# Editing a nanobody against a Collinsella RelE/ParE family toxin

The target is a RelE/ParE family toxin from a type II toxin-antitoxin system of Collinsella, and the sequence used here may be one domain of it.

Target sequence: MRSVVYADNFADNVAAIYSHRVLSLLDRRLAAIESHPFIGNPNVRPSLTERFGPTLRTFPVPPYTIVYRYDDERDRLEFLSLPYDHSVW

Starting nanobody: QWQLVESGGGLVQAGGSLRLSCTASGFTFSDFKFGWYRQTAGNEREWVAFIFSIGFTLYADSVKGRFTISRDNAKNTVYLQMNSLKPEDTAVYYCATGDAQESLVSDVYIYWGQGTPVTVSS

Co-folded model of the target and the binder:
């Protein structure tokens, strides 16, 4: 069974979203990543790697971006952040 | 078509507990997120809690530590366990879900139940 972890920062980011449309899209994209962890873009900005460590992927949920990590050996999925597009992420 | 039916509301003394239920029909329940909202007379609906299809949960600050949202996909039901109730929790409670439909012409549709009233007396 795949292990899924949500960082506190990710939860705080989601709690700030008011748009039901964006929340519904986020739900779809989280489910897609949980089923197919490799679908996110592995070419991430160095600032993200510096903050969260290596092996990151991103997937858009406009105007936000999901930042996550998948550890294939442990089958472990970590949702780390949901920055607003072009923010300090 | 989606149908959401809330139940479990009622009158309770401050400090008491209630468990609300929301039963959904019409679609693959496990694929959707669900939320609880509440509304007092003359005010906009206030978000209370979300549960996502993959089990991630969130709460409004005003209810953290007192309310717990959960889901039972086998029964197509979402629950809101409300403990340590306060008079400020008095409201009509609504269950809601929405399909993430991308349309340039239409708003995102949110499907609401009819609501279940909760009264917390001091």
């Amino acid at each position: 069974m795949r292990s899924v972890v949500y960082a506190d920062n990710f939860a705080d980011n989601v709690a700030a979203i008011y748009s039901h449309r964006v929340l519904s899209l986020l739900d779809r994209r989280l489910a897609a990543i949980e089923s197919h962890p490799f679908i996110g873009n592995p070419n991430v900005r160095p600032s993200l790697t510096e903050r969260f460590g290596p092996t990151l992927r991103t997937f858009p949920v406009p105007p936000y971006t999901i930042v996550y990590r998948y550890d294939d050996e442990r089958d472990r999925l970590e949702f780390l952040s949901l920055p607003y597009d072009h923010s300090v992420w | 078509q989606w149908q959401l039916v809330e139940s479990g509301g009622g009158l309770v003394q401050a400090g008491g507990s209630l468990r609300l239920s929301c039963t959904a029909s019409g679609f693959t329940f496990s694929d959707f997120k669900f939320g609880w909202y509440r509304q007092t007379a003359g005010n906009e609906r206030e978000w209370v809690a979300f549960i996502f299809s993959i089990g991630f949960t969130l709460y409004a600050d005003s209810v953290k530590g007192r309310f717990t949202i959960s889901r039972d996909n086998a029964k197509n039901t979402v629950y809101l366990q409300m403990n340590s109730l306060k008079p400020e929790d008095t409201a009509v409670y609504y269950c809601a879900t929405g399909d993430a439909q991308e349309s340039l012409v239409s708003d995102v549709y949110i499907y609401w139940g009819q609501g279940t009233p909760v009264t917390v007396s001091s």

The site is mostly helical. Target residues Y6, F10, A11, V14, L23, L26, L30 and A31 form a hydrophobic patch, beside the polar H20, R21, S24, D27 and R28. The starting binder covers the patch with CDR2 and meets the polar side with CDR1 and CDR3.

All structures and all gains or losses in binding are computational predictions, untested by measurement. Each variant is compared with its parent, the best design up to that point. Edits always name binder residues, and numbering runs sequentially along each chain, without an antibody scheme.

## F52Y/G98P

F52Y/G98P is predicted to bind far more weakly than the parent and is dropped. Binder F52 in CDR2 lies against target V14, L26, D27 and L30, while G98 in CDR3 only grazes target H20 and S24. The variant cannot be placed reliably, so its contacts are unknown. A hydroxyl may be costly to bury among leucines, or proline may distort CDR3.

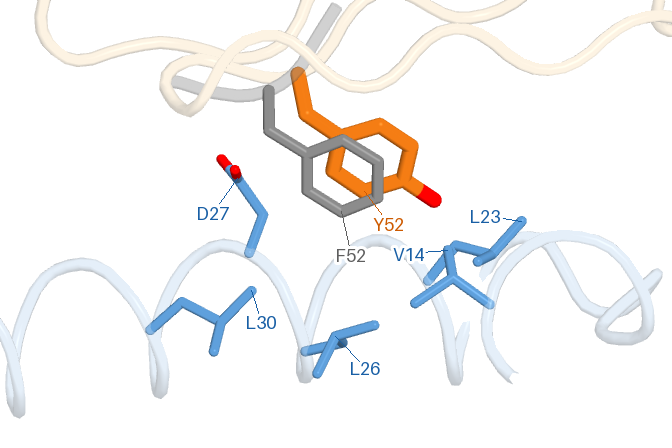
F52Y beside target V14, L23, L26, D27 and L30, with the old side chain gray, the new one orange and target residues blue. In every panel, a dashed line is a polar contact in that particular model; the text goes by what most predictions agree on, which may be fewer bonds.

## F32S/F52N

Predicted affinity is much lower with F32S/F52N, so the parent stays. Binder F32 in CDR1 has only marginal contact with target D27 and R28. No dependable complex emerges, but the likelier cause is at binder position 52, where a small, polar asparagine would cover little of the hydrophobic patch.

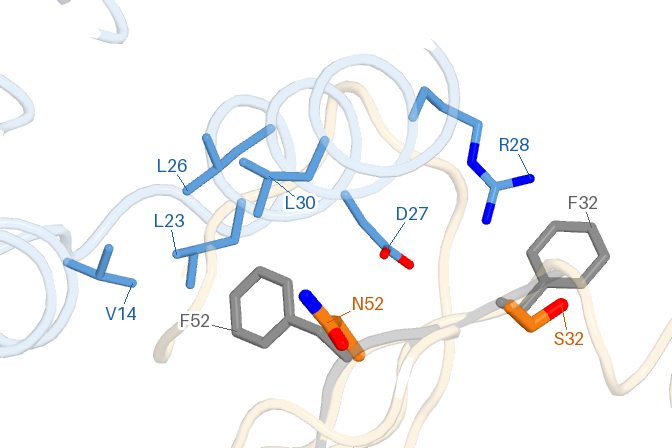
F52N and F32S, overlaid on the parent's pose, with target V14, L23, L26, D27, R28 and L30.

## F50G/F52I

F50G/F52I is set aside, as it is predicted to bind much more weakly. In the parent, binder F50 rests on target L23, close to the surface that F52 covers. The variant's binding mode is uncertain. Isoleucine is still hydrophobic, but removing both rings probably leaves too much space unfilled.

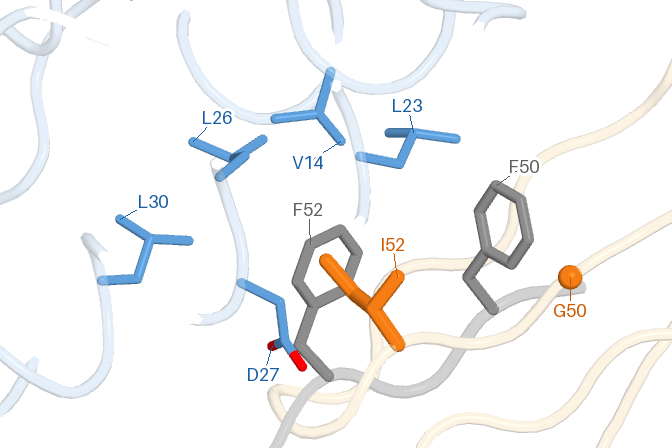
F52I and F50G with target V14, L23, L26, D27 and L30.

## D31W/L58Y

With D31W/L58Y, predicted affinity is far lower, and neither edit is kept. Binder D31 hardly reaches target D27, whereas L58 in CDR2 sits against target A11 and V14. Tyrosine may be too bulky so close to that helix, although without a trustworthy pose the tryptophan cannot be excluded as the cause.

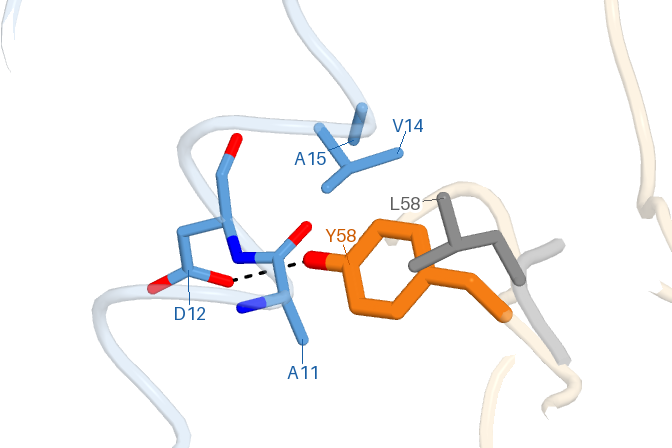
L58Y with target A11, D12, V14 and A15.

## F32N/G98D

F32N/G98D is predicted to bind far more tightly and becomes the parent. Where binder G98 only skimmed target H20 and S24, D98 forms a hydrogen bond to S24. Binder N32 remains peripheral, brushing target D27.

A carboxylate is a good acceptor for a serine hydroxyl, so the new bond is a plausible source of the gain. Replacing a little-used aromatic ring may also help, and the two effects cannot be separated.

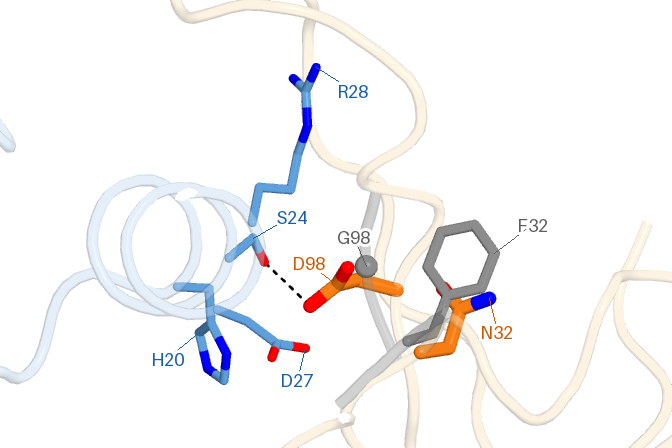
G98D and F32N with target H20, S24, D27 and R28.

## F56A/S103N

Predicted affinity is much lower for F56A/S103N, which is discarded. Binder F56 in CDR2 spans target Y6, F10, A11 and V14, while S103 in CDR3 scarcely meets target R28. The variant has no reliable placement, but cutting a well-packed ring down to a methyl group is the more probable cause.

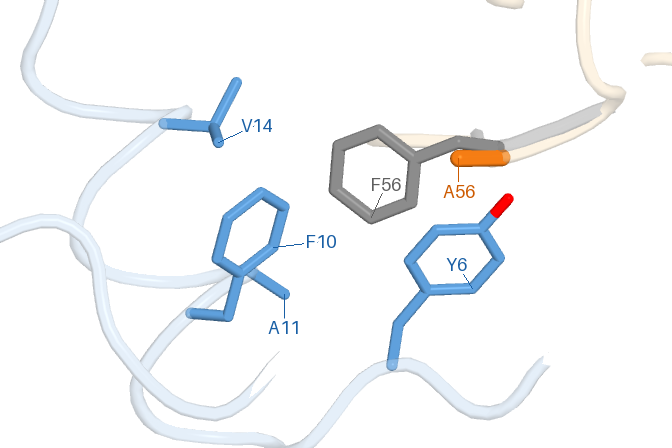
F56A with target Y6, F10, A11 and V14.

## L58I/A100E

L58I/A100E has higher predicted affinity, and both edits are carried forward. Binder I58 covers target A11, V14 and A15, just as leucine does in the parent. Binder A100 had little contact, but E100 lies against target S24 and D27 and makes a backbone hydrogen bond to R28, at the price of a like charge near D27.

Elsewhere, binder framework residue W47 gains contact with target A15, and binder K64 forms a salt bridge with target D12. Binder F52 loses target L30 and picks up V14. The benefit may therefore come from a small resettling of the whole nanobody.

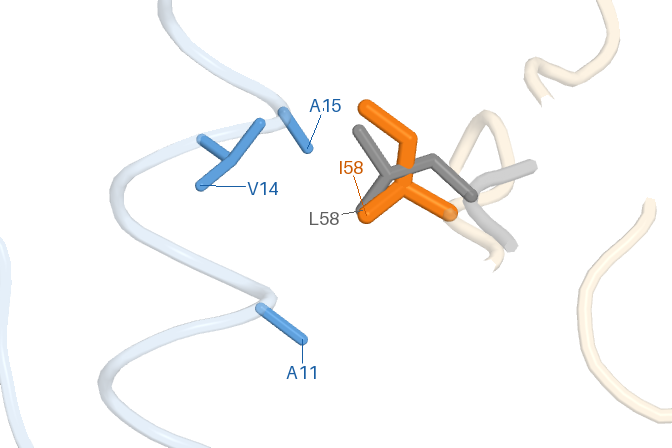
L58I with target A11, V14 and A15.

## F50Y/F52R

F50Y/F52R is predicted to bind far more weakly, leaving the parent in place. Before the edits, binder F50 touches target L23, and F52 touches target V14, L26 and D27. Afterwards, no convincing pose is found. Arginine could in principle pair with target D27, but its charge would probably be buried among hydrophobic side chains. The hydroxyl of binder Y50 may add to the cost.

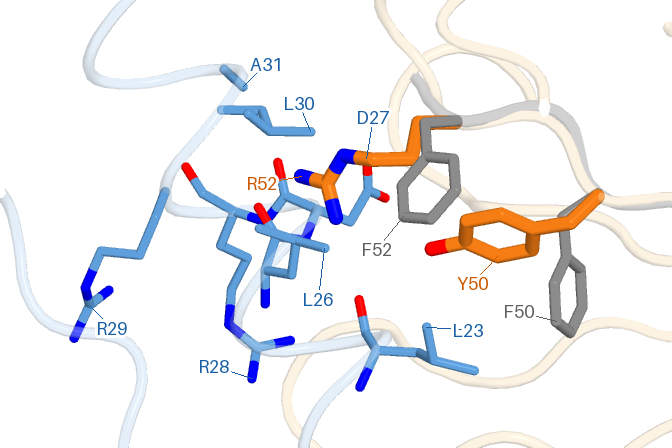
F52R and F50Y, overlaid on the parent's pose, with target L23 and L26 through A31.

## D31E/F50L/S53T/L104E

Predicted affinity is higher with D31E/F50L/S53T/L104E, which becomes the parent. Binder L50 keeps the contact with target L23, so a ring appears unnecessary there. Binder T53, like serine, hydrogen-bonds to target D27 through both backbone and side chain. Binder E31 stays at the fringe of target D27, and position 104 trades a glancing contact with target R28 for one with R21.

Binder F52 also regains target L30. Beyond that, the contacts do little to explain the improvement, and no single edit can take the credit.

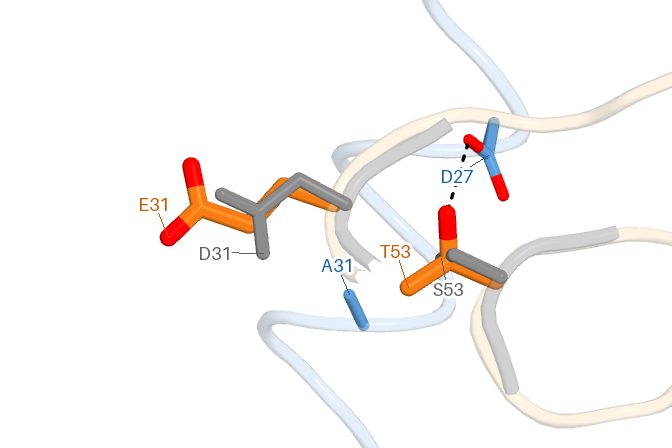
S53T and D31E with target D27 and A31.

## T53R/E100W/S103E/V105W

T53R/E100W/S103E/V105W leaves predicted affinity about the same and is not adopted. Binder R53 keeps the backbone bond to target D27, replaces the hydroxyl's bond with a salt bridge and reaches A31, but comes close to the positive target R28. Binder E100 only grazes R28 in this parent, whereas W100 lies across target R21, S24 and L25. Binder E103 and W105 make no lasting contact.

Binder Q101 gains a hydrogen bond to target R28, and binder E102 a salt bridge with target R29, while binder K33 loses its backbone bond to target D27. That loss and the charge repulsion may cancel the added contacts.

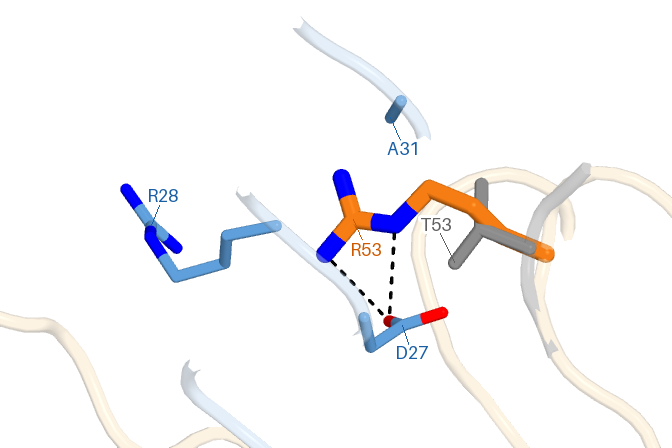
T53R with target D27, R28 and A31.

## K33A/L50F/T53R/I54T

K33A/L50F/T53R/I54T is predicted to bind much more weakly and is dropped. In the parent, binder K33 stretches along target L23, S24 and D27, hydrogen-bonding to the last two. Binder I54 nestles among target Y6, L30, A31 and E34.

The variant's contacts cannot be assigned with confidence. Since binder F50 and R53 are tolerated in other designs, suspicion falls on K33A, which removes a long, bonded side chain, and I54T, which brings a hydroxyl to a largely hydrophobic spot.

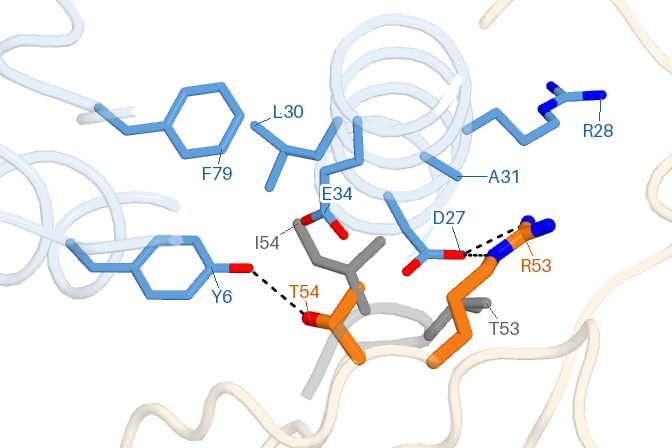
I54T and T53R with target Y6, D27, R28, L30, A31, E34 and F79.

## Q101D/I110G

For Q101D/I110G, predicted affinity is lower, and the parent is retained. Binder Q101 makes a backbone hydrogen bond to target R28, and I110 leans on target H20. Neither replacement holds a steady contact, even though aspartate might seem a good partner for arginine.

Binder K33 also loses its backbone bond to target D27, D98 its bond to target S24, and V108 its contact with target R21. Glycine may be loosening CDR3 beyond the edited position.

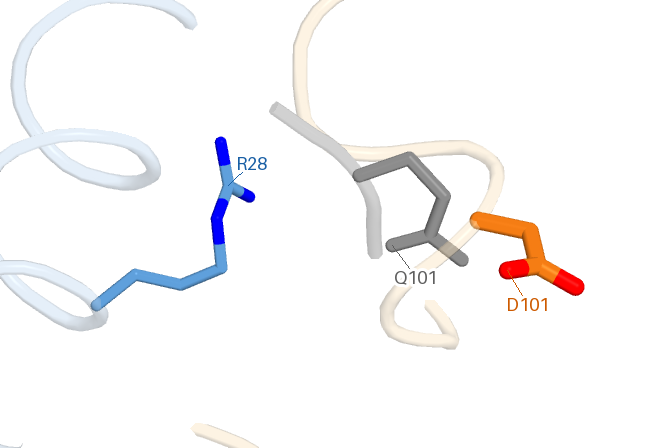
Q101D with target R28.

## I54R/F56Y

I54R/F56Y is predicted to bind more weakly and is not kept. Binder R54 gains a salt bridge with target E34 and a hydrogen bond to S35, but gives up Y6 and L30. Binder Y56 holds target Y6 and F10 while losing A11 and V14, and binder K33 loses its backbone bond to target D27. The new polar bonds apparently do not repay the lost hydrophobic packing.

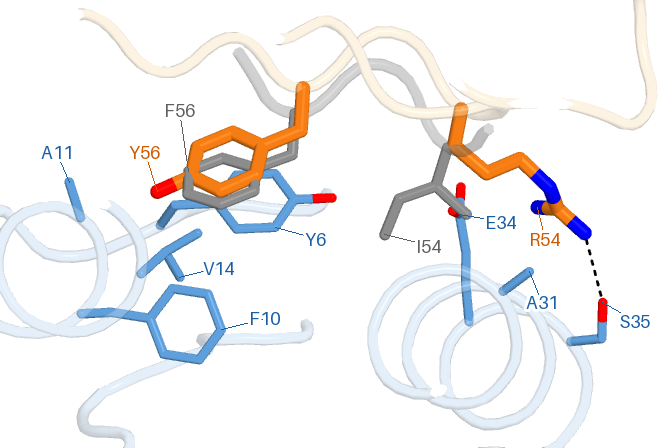
I54R and F56Y with target Y6, F10, A11, V14, A31, E34 and S35.

## F52R/F56V

Predicted affinity is far lower with F52R/F56V, so the parent stands. The two binder rings cover much of the target patch, from Y6 and F10 to L26 and L30, and both meet V14. Without them no credible complex is modelled, probably because one edit introduces a charge and the other leaves a gap.

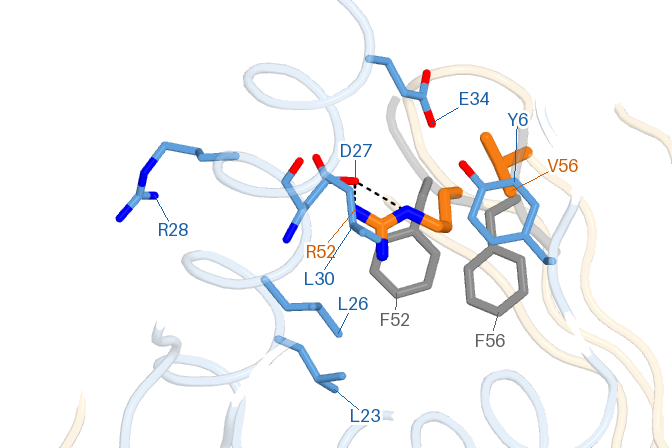
F52R and F56V with target Y6, L23, L26, D27, R28, L30 and E34.

## I54V/F56L

I54V/F56L is predicted to bind more weakly than the parent, which is kept. Binder V54 gains backbone hydrogen bonds to target Y6 and D27 but no longer packs against Y6. Binder L56 retains target Y6 and V14 and loses F10 and A11. Binder K33 also lets go of target D27, and L50 of target L23. Both replacements are hydrophobic, which suggests that size and shape matter here too.

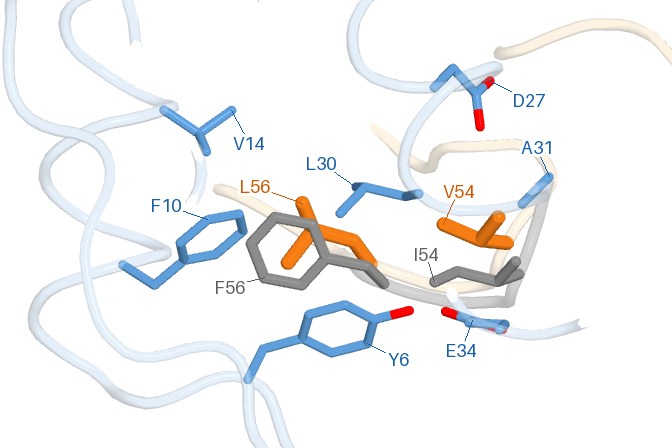
I54V and F56L with target Y6, F10, V14, D27, L30, A31 and E34.

## T53R/Q101D

Predicted affinity is essentially unchanged by T53R/Q101D, and the edits are not carried forward. Binder R53 again forms a salt bridge with target D27 and touches A31, while binder K33 again loses its backbone bond to D27. Binder D101 lacks the parent's backbone bond to target R28. Gains and losses may balance. The tolerance of Q101D here also hints that I110G drove the drop predicted for Q101D/I110G.

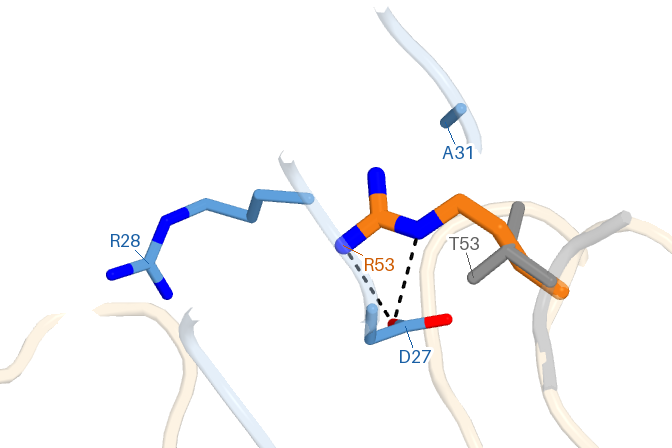
T53R with target D27, R28 and A31.

## The resulting design and what the target wants

The best design carries D31E/F32N/F50L/S53T/L58I/G98D/A100E/L104E. It is predicted to bind far more tightly than the start, and its interface is modelled with confidence.

Final nanobody: QWQLVESGGGLVQAGGSLRLSCTASGFTFSENKFGWYRQTAGNEREWVALIFTIGFTIYADSVKGRFTISRDNAKNTVYLQMNSLKPEDTAVYYCATDDEQESEVSDVYIYWGQGTPVTVSS

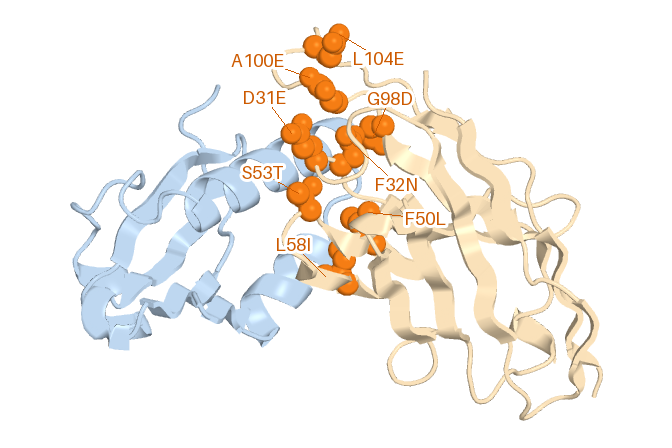
The whole final complex, with the target pale blue, the binder pale orange and side chains that differ from the start as orange spheres.

The predictions favor a hydrophobic CDR2 core of binder F52, I54 and F56, covering target Y6, F10, V14, L26 and L30. Every variant that alters one of these three has lower predicted affinity, though always with another edit present. On the flanks, aliphatic side chains suffice: binder L50 against target L23, and binder I58 against target A11, V14 and A15.

On the polar side, the predictions favor hydrogen-bond partners for target S24 and D27, supplied by binder K33, D98 and T53. Arginine at position 53 is tolerated without evident benefit. Binder V108 and I110 provide nonpolar cover around target H20 and R21, and framework Y37, W47 and K64 extend the interface.

The changes to avoid, on these predictions, are shrinking the CDR2 core or making it polar or charged, even to gain a salt bridge. With less certainty, the same goes for stripping the side chain from binder position 33 or 110, putting proline at 98, or placing a bulky ring at 58.